Reshaping a nanobody against a plasmid stabilization protein

The surface this nanobody covers on its target, a bacterial plasmid stabilization protein, is mostly helical, with a short stretch of strand and a little loop. It mixes charged and polar side chains with aliphatic and aromatic ones. All structures and binding effects described here are computed, and none has been measured.

The target sequence is: MGKFDIVVRPAARQDLKAIYNWISERASPAIAITYVRRIQSSYDALSDFPERGTRRDHLMTGLRTFGIDRRVTIAFRIDGSSVVILRILYGGRDLEGAIAEEKD

The starting nanobody sequence is: QVQLVESGGGLVQAGGTLKLSCAASGSIADMLNVAWYRQAPGKQRELVASIFSGGSTRYADSVKGRFTISKDNAENTLYLRMNSLKPEDTAVYYCKAFDIEVFGIRYYWGQGTQVTVSS

Residues are numbered sequentially along each chain, without an antibody numbering scheme. At the start, the nanobody's CDR1 loop lies against the target's Lys17 and Tyr20, and CDR2 meets Asn21, Ser24, Glu25 and Pro29. CDR3 reaches from Arg13 across to Gln40, Tyr43 and Asp44, and to the strand residues Ile6 and Val8. Each mutant is built on the current lead, initially the starting sequence, and compared with it.

What S53Y and I100G do together is sharply reduce predicted binding. In the lead, the binder's Ser53 hydrogen-bonds to the target's Asn21, while Ile100 rests against Leu16, Tyr20 and Val36 and bonds to Arg13 through the backbone. The mutant cannot be placed reliably on the target. Crowding by tyrosine or a cavity left by glycine could be responsible, and this pair cannot separate them. Neither is kept.

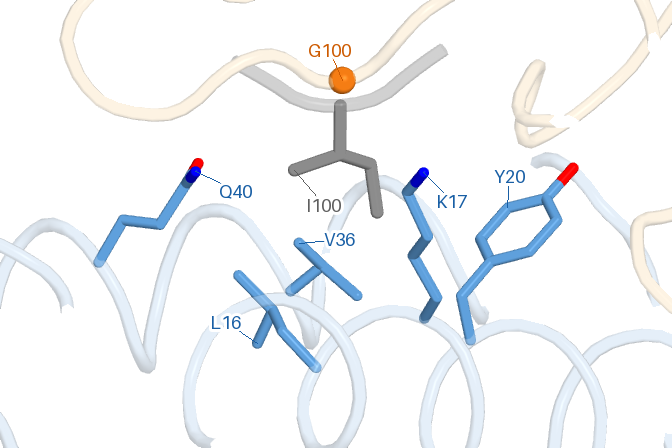
Position 100 in I100G beside the target's Leu16, Tyr20 and Val36, with the old side chain gray, the new one orange and target residues blue. Throughout, dashed lines are the polar contacts of just the one model drawn; the text follows the consensus of the predictions, so the two can differ.

The predicted effect of Y107K on binding is roughly neutral. Tyr107, in CDR3, only grazes the target's Ile33, and lysine finds no lasting partner. A position this peripheral probably has little to lose, and the lead keeps tyrosine.

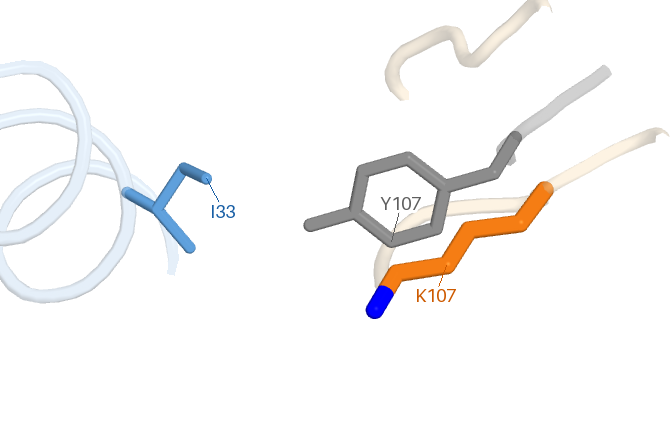
Y107K beside the target's Ile33.

Under G104Q, the interface is expected to become weaker. The binder's Gly104 makes a backbone hydrogen bond to the target's Gln40, and with glutamine the docking becomes uncertain. Glycine may allow a close approach or a backbone turn that a larger residue cannot, so it stays.

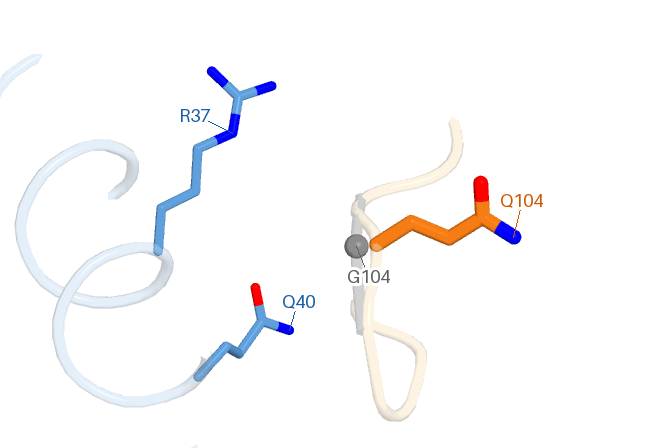
G104Q with the target's Arg37 and Gln40.

In the F103I mutant, the binder's modelled hold on the target is stronger. Phe103 lies against the target's Ile6 and Asp44, whereas isoleucine lies against Tyr43 and Asp44. The binder's Val102 picks up Ile6, and Ile100 gains contact with Lys17. The smaller branched side chain may let the loop settle more snugly. This mutant becomes the current lead.

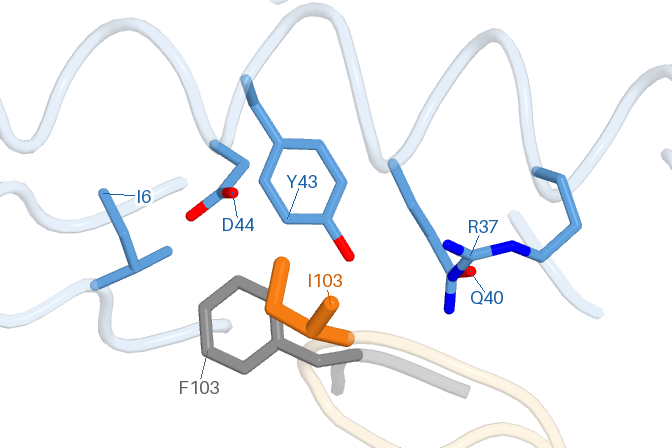
F103I among the target's Ile6, Tyr43 and Asp44.

In the computed complex, S53K binds less favorably than the current lead. The serine's hydrogen bond to the target's Asn21 gives way to glancing contacts with Gln14 and Asn21. Elsewhere, the binder's Phe98 and Ile105 gain contacts with Ile33 and Arg37, while Val102 loses Ile6. A short hydroxyl seems to suit this spot better than a long, charged chain, and serine remains.

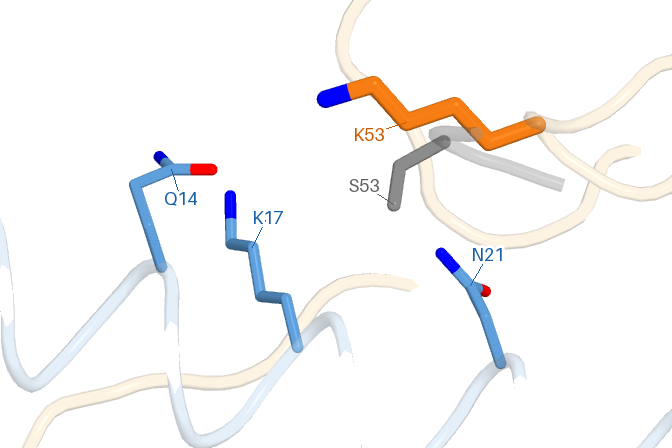
S53K near the target's Gln14, Lys17 and Asn21.

If F52Y is made, binding is predicted to be comparable. In the current lead, Phe52 of CDR2 touches the target's Tyr20. Tyrosine preserves that contact and also meets Ser24, with a hydrogen bond. The new bond may only repay the cost of taking a hydroxyl out of water, and the substitution is not adopted.

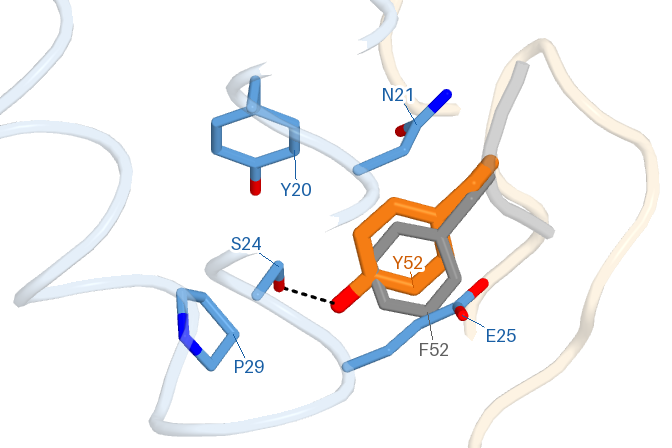
F52Y with the target's Tyr20 and Ser24.

D99F, in essence, reduces predicted binding. The binder's Asp99 forms salt bridges with the target's Arg13 and Lys17, while phenylalanine holds no steady contact. The binder's Asp30 also loses its backbone bond to Lys17, although Ile105 gains Val36. Removing a negative charge beside two positive ones is the likely cost, and aspartate stays.

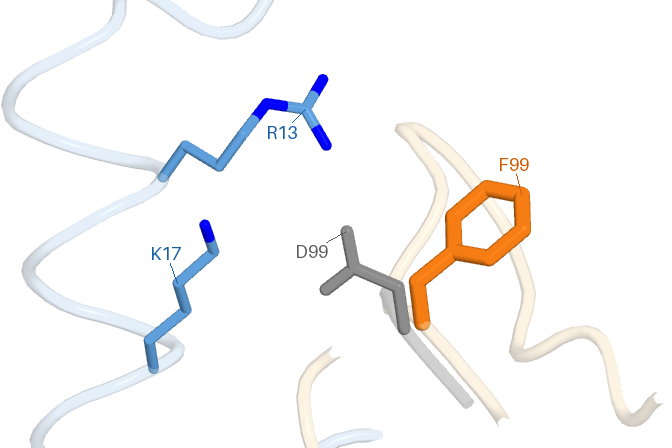
D99F facing the target's Arg13 and Lys17.

For I100L, the computed effect on binding is favorable. Leucine keeps the backbone bond to the target's Arg13 and the contacts with Leu16 and Lys17, but gives up Val36. The binder's Phe52 gains Pro29, and Phe98 gains Ile33. Leucine branches farther from the backbone than isoleucine, which may help the surrounding loops seat themselves. Leu100 joins the lead.

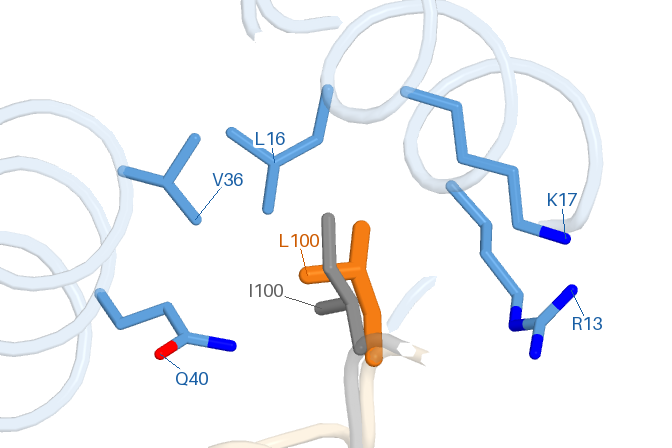
I100L among the target's Arg13, Leu16, Lys17 and Val36.

With D30N and D99N together, the modelled interface becomes weaker. Position 30 keeps its backbone bond to the target's Lys17, but Asn99 merely brushes Lys17 where aspartate bridged to both it and Arg13. Asparagine is about the size of aspartate, so lost charge is the probable cause. That agrees with D99F, though the two substitutions here cannot be weighed separately. Both are dropped.

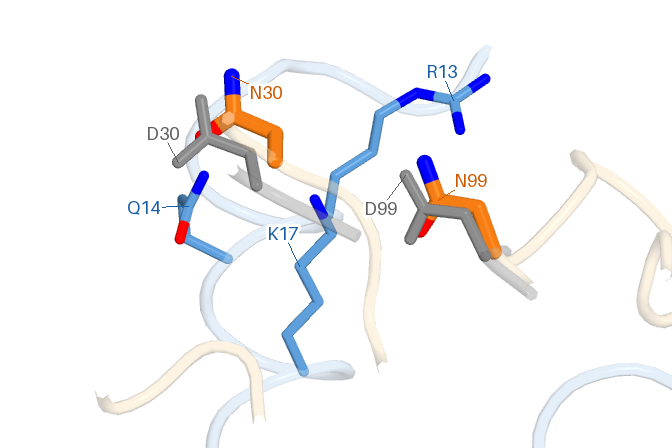
D30N and D99N near the target's Arg13, Gln14 and Lys17.

The F52T mutant is predicted to hold the target more firmly. Phe52 by now touches the target's Tyr20, Ser24 and Pro29, and threonine retains only Tyr20. However, the binder's Asn33 gains a hydrogen bond to Tyr20, and Ser56 comes against Glu25. Since exchanging one ring for another made little difference, the benefit may come from making room for these neighbors. Thr52 is carried forward.

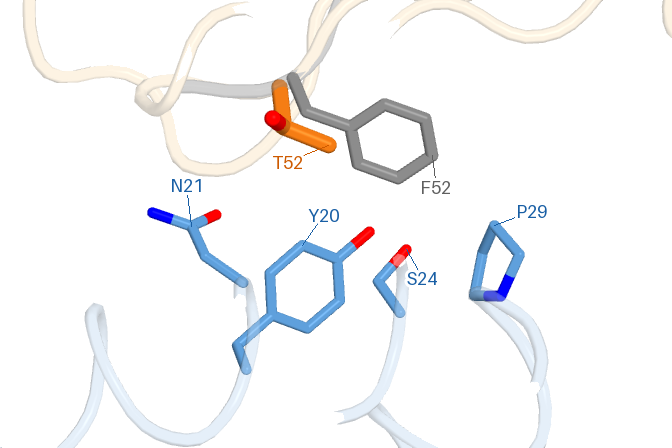
F52T with the target's Tyr20, Ser24 and Pro29.

Modelled with the target, the reversion L100I binds less favorably than the current lead. Isoleucine preserves the backbone bond to the target's Arg13 and the contacts with Leu16 and Lys17, and even adds packing against Arg13. The contacts do not explain the loss, but leucine is now preferred in two backgrounds, and it stays.

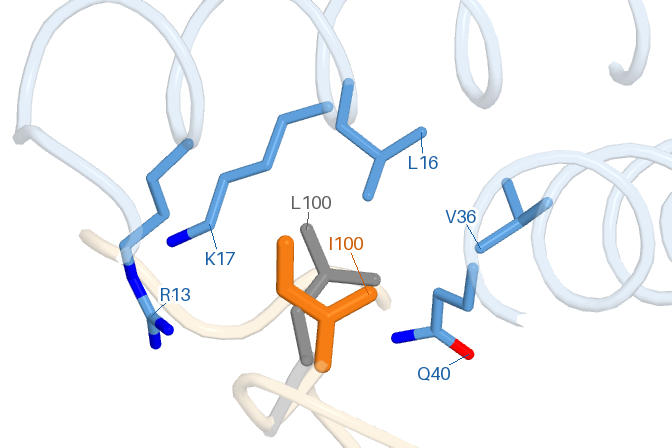
L100I among the target's Arg13, Leu16 and Lys17.

If L32V and G54S are made together, predicted binding is poorer. Valine in CDR1 touches the target's Lys17 and Tyr20, as leucine does. Gly54 in CDR2 scarcely reaches Asn21, while serine presses against it and hydrogen-bonds to Glu25. The binder's Leu100 and Ile105 also gain Val36 and Arg37. These added contacts leave the decline unexplained, and neither substitution can be singled out. The lead is unchanged.

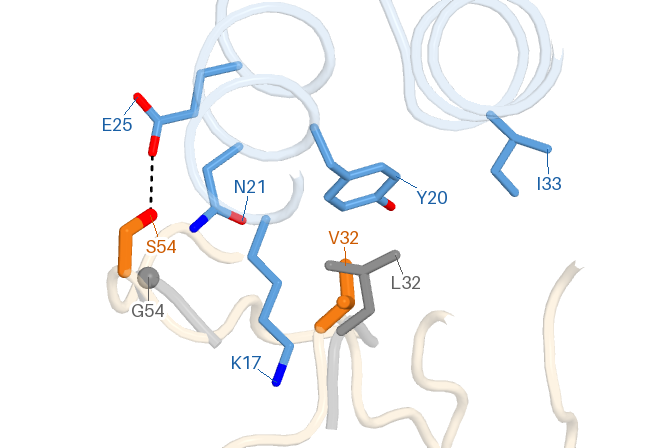
L32V and G54S with the target's Lys17, Tyr20, Asn21 and Glu25.

R58H leaves computed binding essentially as it was. Arg58 in CDR2 hydrogen-bonds to the backbone of the target's Ser24 and Ala27 and leans on Pro29, and histidine keeps only Pro29. The binder's Ile105 gains Arg37, while Ser56 loses Glu25 and Asp99 loses its bridge to Lys17. The arginine's bonds may be worth little because water competes for them. Arg58 is retained.

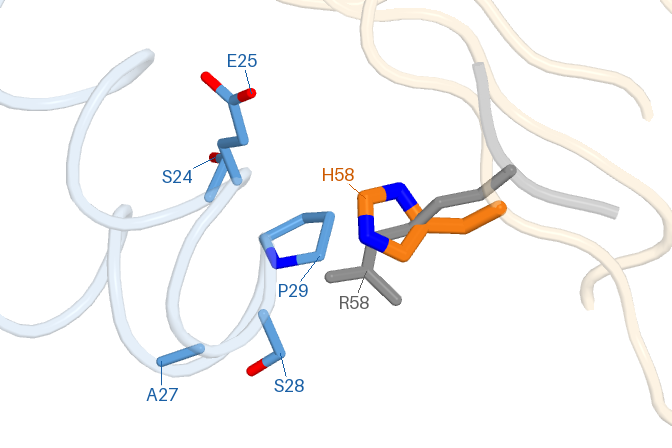
R58H beside the target's Ser24, Ala27 and Pro29.

The predicted effect of L100G is strongly unfavorable. Leucine lies against the target's Leu16 and Lys17 and anchors the backbone to Arg13, but with glycine no dependable binding arrangement emerges. Glycine removes the hydrophobic side chain and probably loosens the loop. It could therefore have been enough to spoil the earlier pairing with S53Y. Leucine stays.

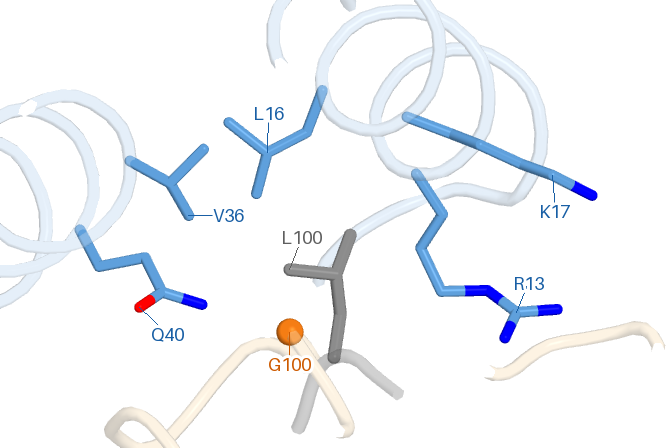
L100G with the target's Arg13, Leu16 and Lys17.

Under L100E, the interface is expected to become far weaker. Leucine's contacts with the target's Arg13, Leu16 and Lys17 again give way to an uncertain placement. Although positive charges are close by, this side chain faces Leu16, where shielding a carboxylate from water is likely to be costly. The substitution is discarded.

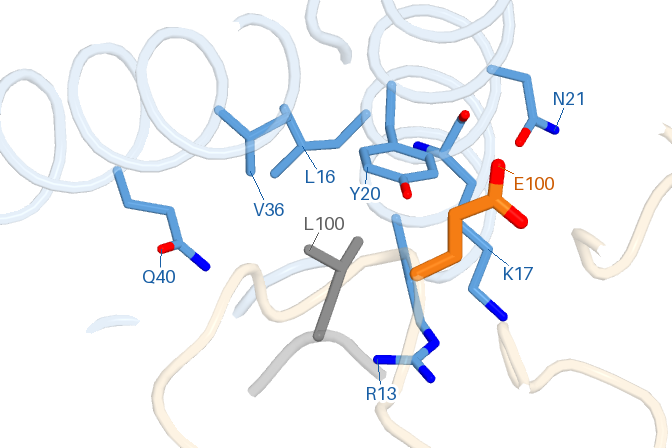
The L100E mutant laid onto the earlier design's pose, with the target's Arg13, Leu16, Lys17 and Tyr20.

In the L32F mutant, the binder's computed hold is much weaker. Phenylalanine keeps leucine's contacts with the target's Lys17 and Tyr20 and adds Leu16. The binder's Ala29 gains a backbone bond to Lys17, and Asp30 gains one to Arg13 plus a salt bridge to Lys17. Meanwhile, Asp99 and Leu100 both lose Lys17. The ring may wedge into space that CDR3 needs, though the contacts alone hardly account for so large a loss. Leu32 remains.

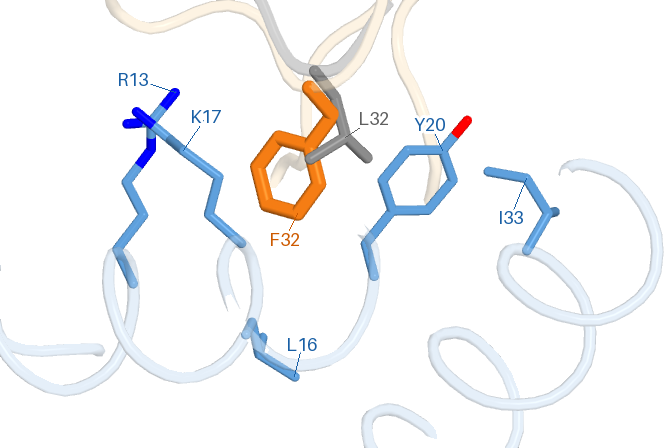
L32F among the target's Leu16, Lys17 and Tyr20.

In the modelled complex, I103P binds far less favorably than the current lead. Isoleucine rests on the target's Tyr43 and Asp44, whereas proline just skims Asp44. The neighboring binder residue, Val102, loses its backbone bond to Tyr43. Proline has no amide hydrogen and restricts the backbone, so it probably distorts this part of the loop. It is not kept.

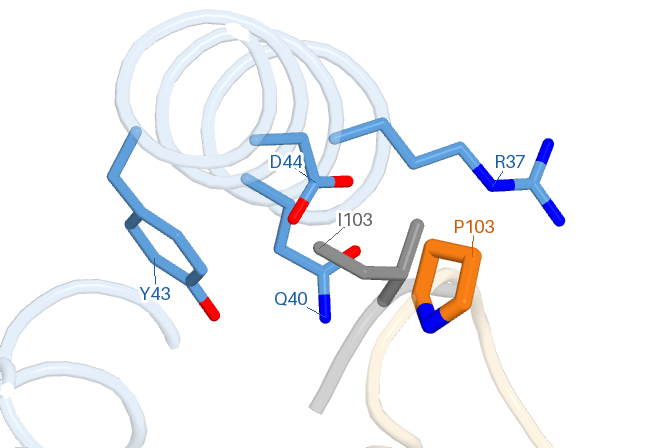
I103P beside the target's Tyr43 and Asp44.

If V102I is made, binding is expected to be similar. Both residues contact the target's Ile6 and Val8 and keep the backbone bond to Tyr43. The binder's Ile105 gains Arg37 while Ser56 loses Glu25. The site appears to accept an extra carbon without rewarding it, so valine stays.

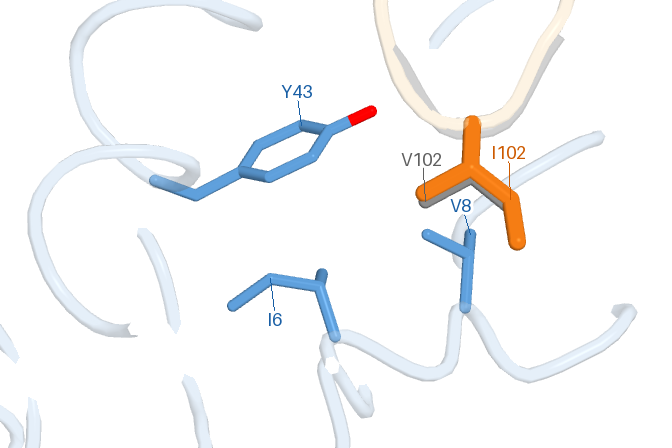
V102I with the target's Ile6, Val8 and Tyr43.

What N33V and F98L do together is boost predicted binding. The binder's residue 33 trades a hydrogen bond to the target's Tyr20 for nonpolar contact with it. Phe98 lies against the target's Tyr20 and Ile33, while leucine only brushes Ile33. The binder's Asp30 gains a backbone bond to Arg13 and salt bridges to Arg13 and Lys17, as Asp99 and Leu100 lose Lys17. Repacking around Tyr20 may be responsible, but neither substitution can take the credit alone. Both are kept.

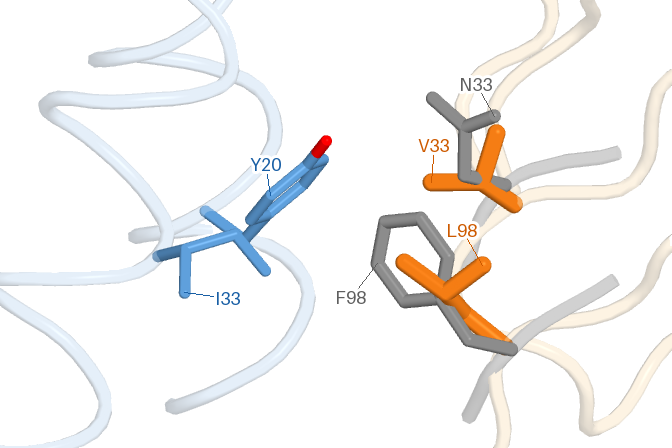
N33V and F98L with the target's Tyr20 and Ile33.

This mutant is the best design overall, carrying N33V, F52T, F98L, I100L and F103I. It is predicted to bind far better than the starting nanobody, and its interface is modelled with confidence.

The final sequence is: QVQLVESGGGLVQAGGTLKLSCAASGSIADMLVVAWYRQAPGKQRELVASITSGGSTRYADSVKGRFTISKDNAENTLYLRMNSLKPEDTAVYYCKALDLEVIGIRYYWGQGTQVTVSS

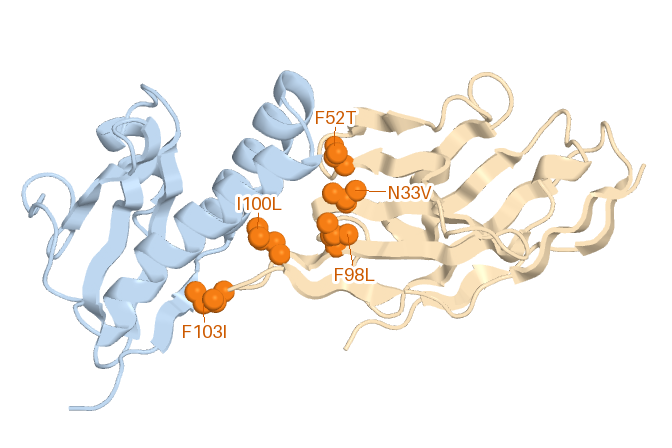
The whole final complex, with the target pale blue, the binder pale orange and the side chains that differ from the start as orange spheres.

Against this target, the predictions favor medium-sized aliphatic side chains at the heart of the interface. Binder position 100, facing the target's Leu16, does best with leucine, less well with isoleucine and very poorly with glycine or glutamate. Position 103 prefers isoleucine against Tyr43 and Asp44, and position 102 accepts valine or isoleucine against Ile6 and Val8. Around the target's Tyr20, the favored binder residues are Leu32, Thr52 and the pair Val33 and Leu98.

The predictions also favor negative charge opposite the target's Arg13 and Lys17, supplied by Asp99 and, in the final design, Asp30. Ser53 suits the target's Asn21, and Gly104 suits the backbone contact with Gln40. Positions 58 and 107 tolerate the replacements tried. The choices to avoid include proline at 103, phenylalanine at 32 or 99, lysine at 53 and glutamine at 104. Throughout, added contacts are an unreliable guide, and replacing an aromatic ring with something smaller features in most of the predicted gains.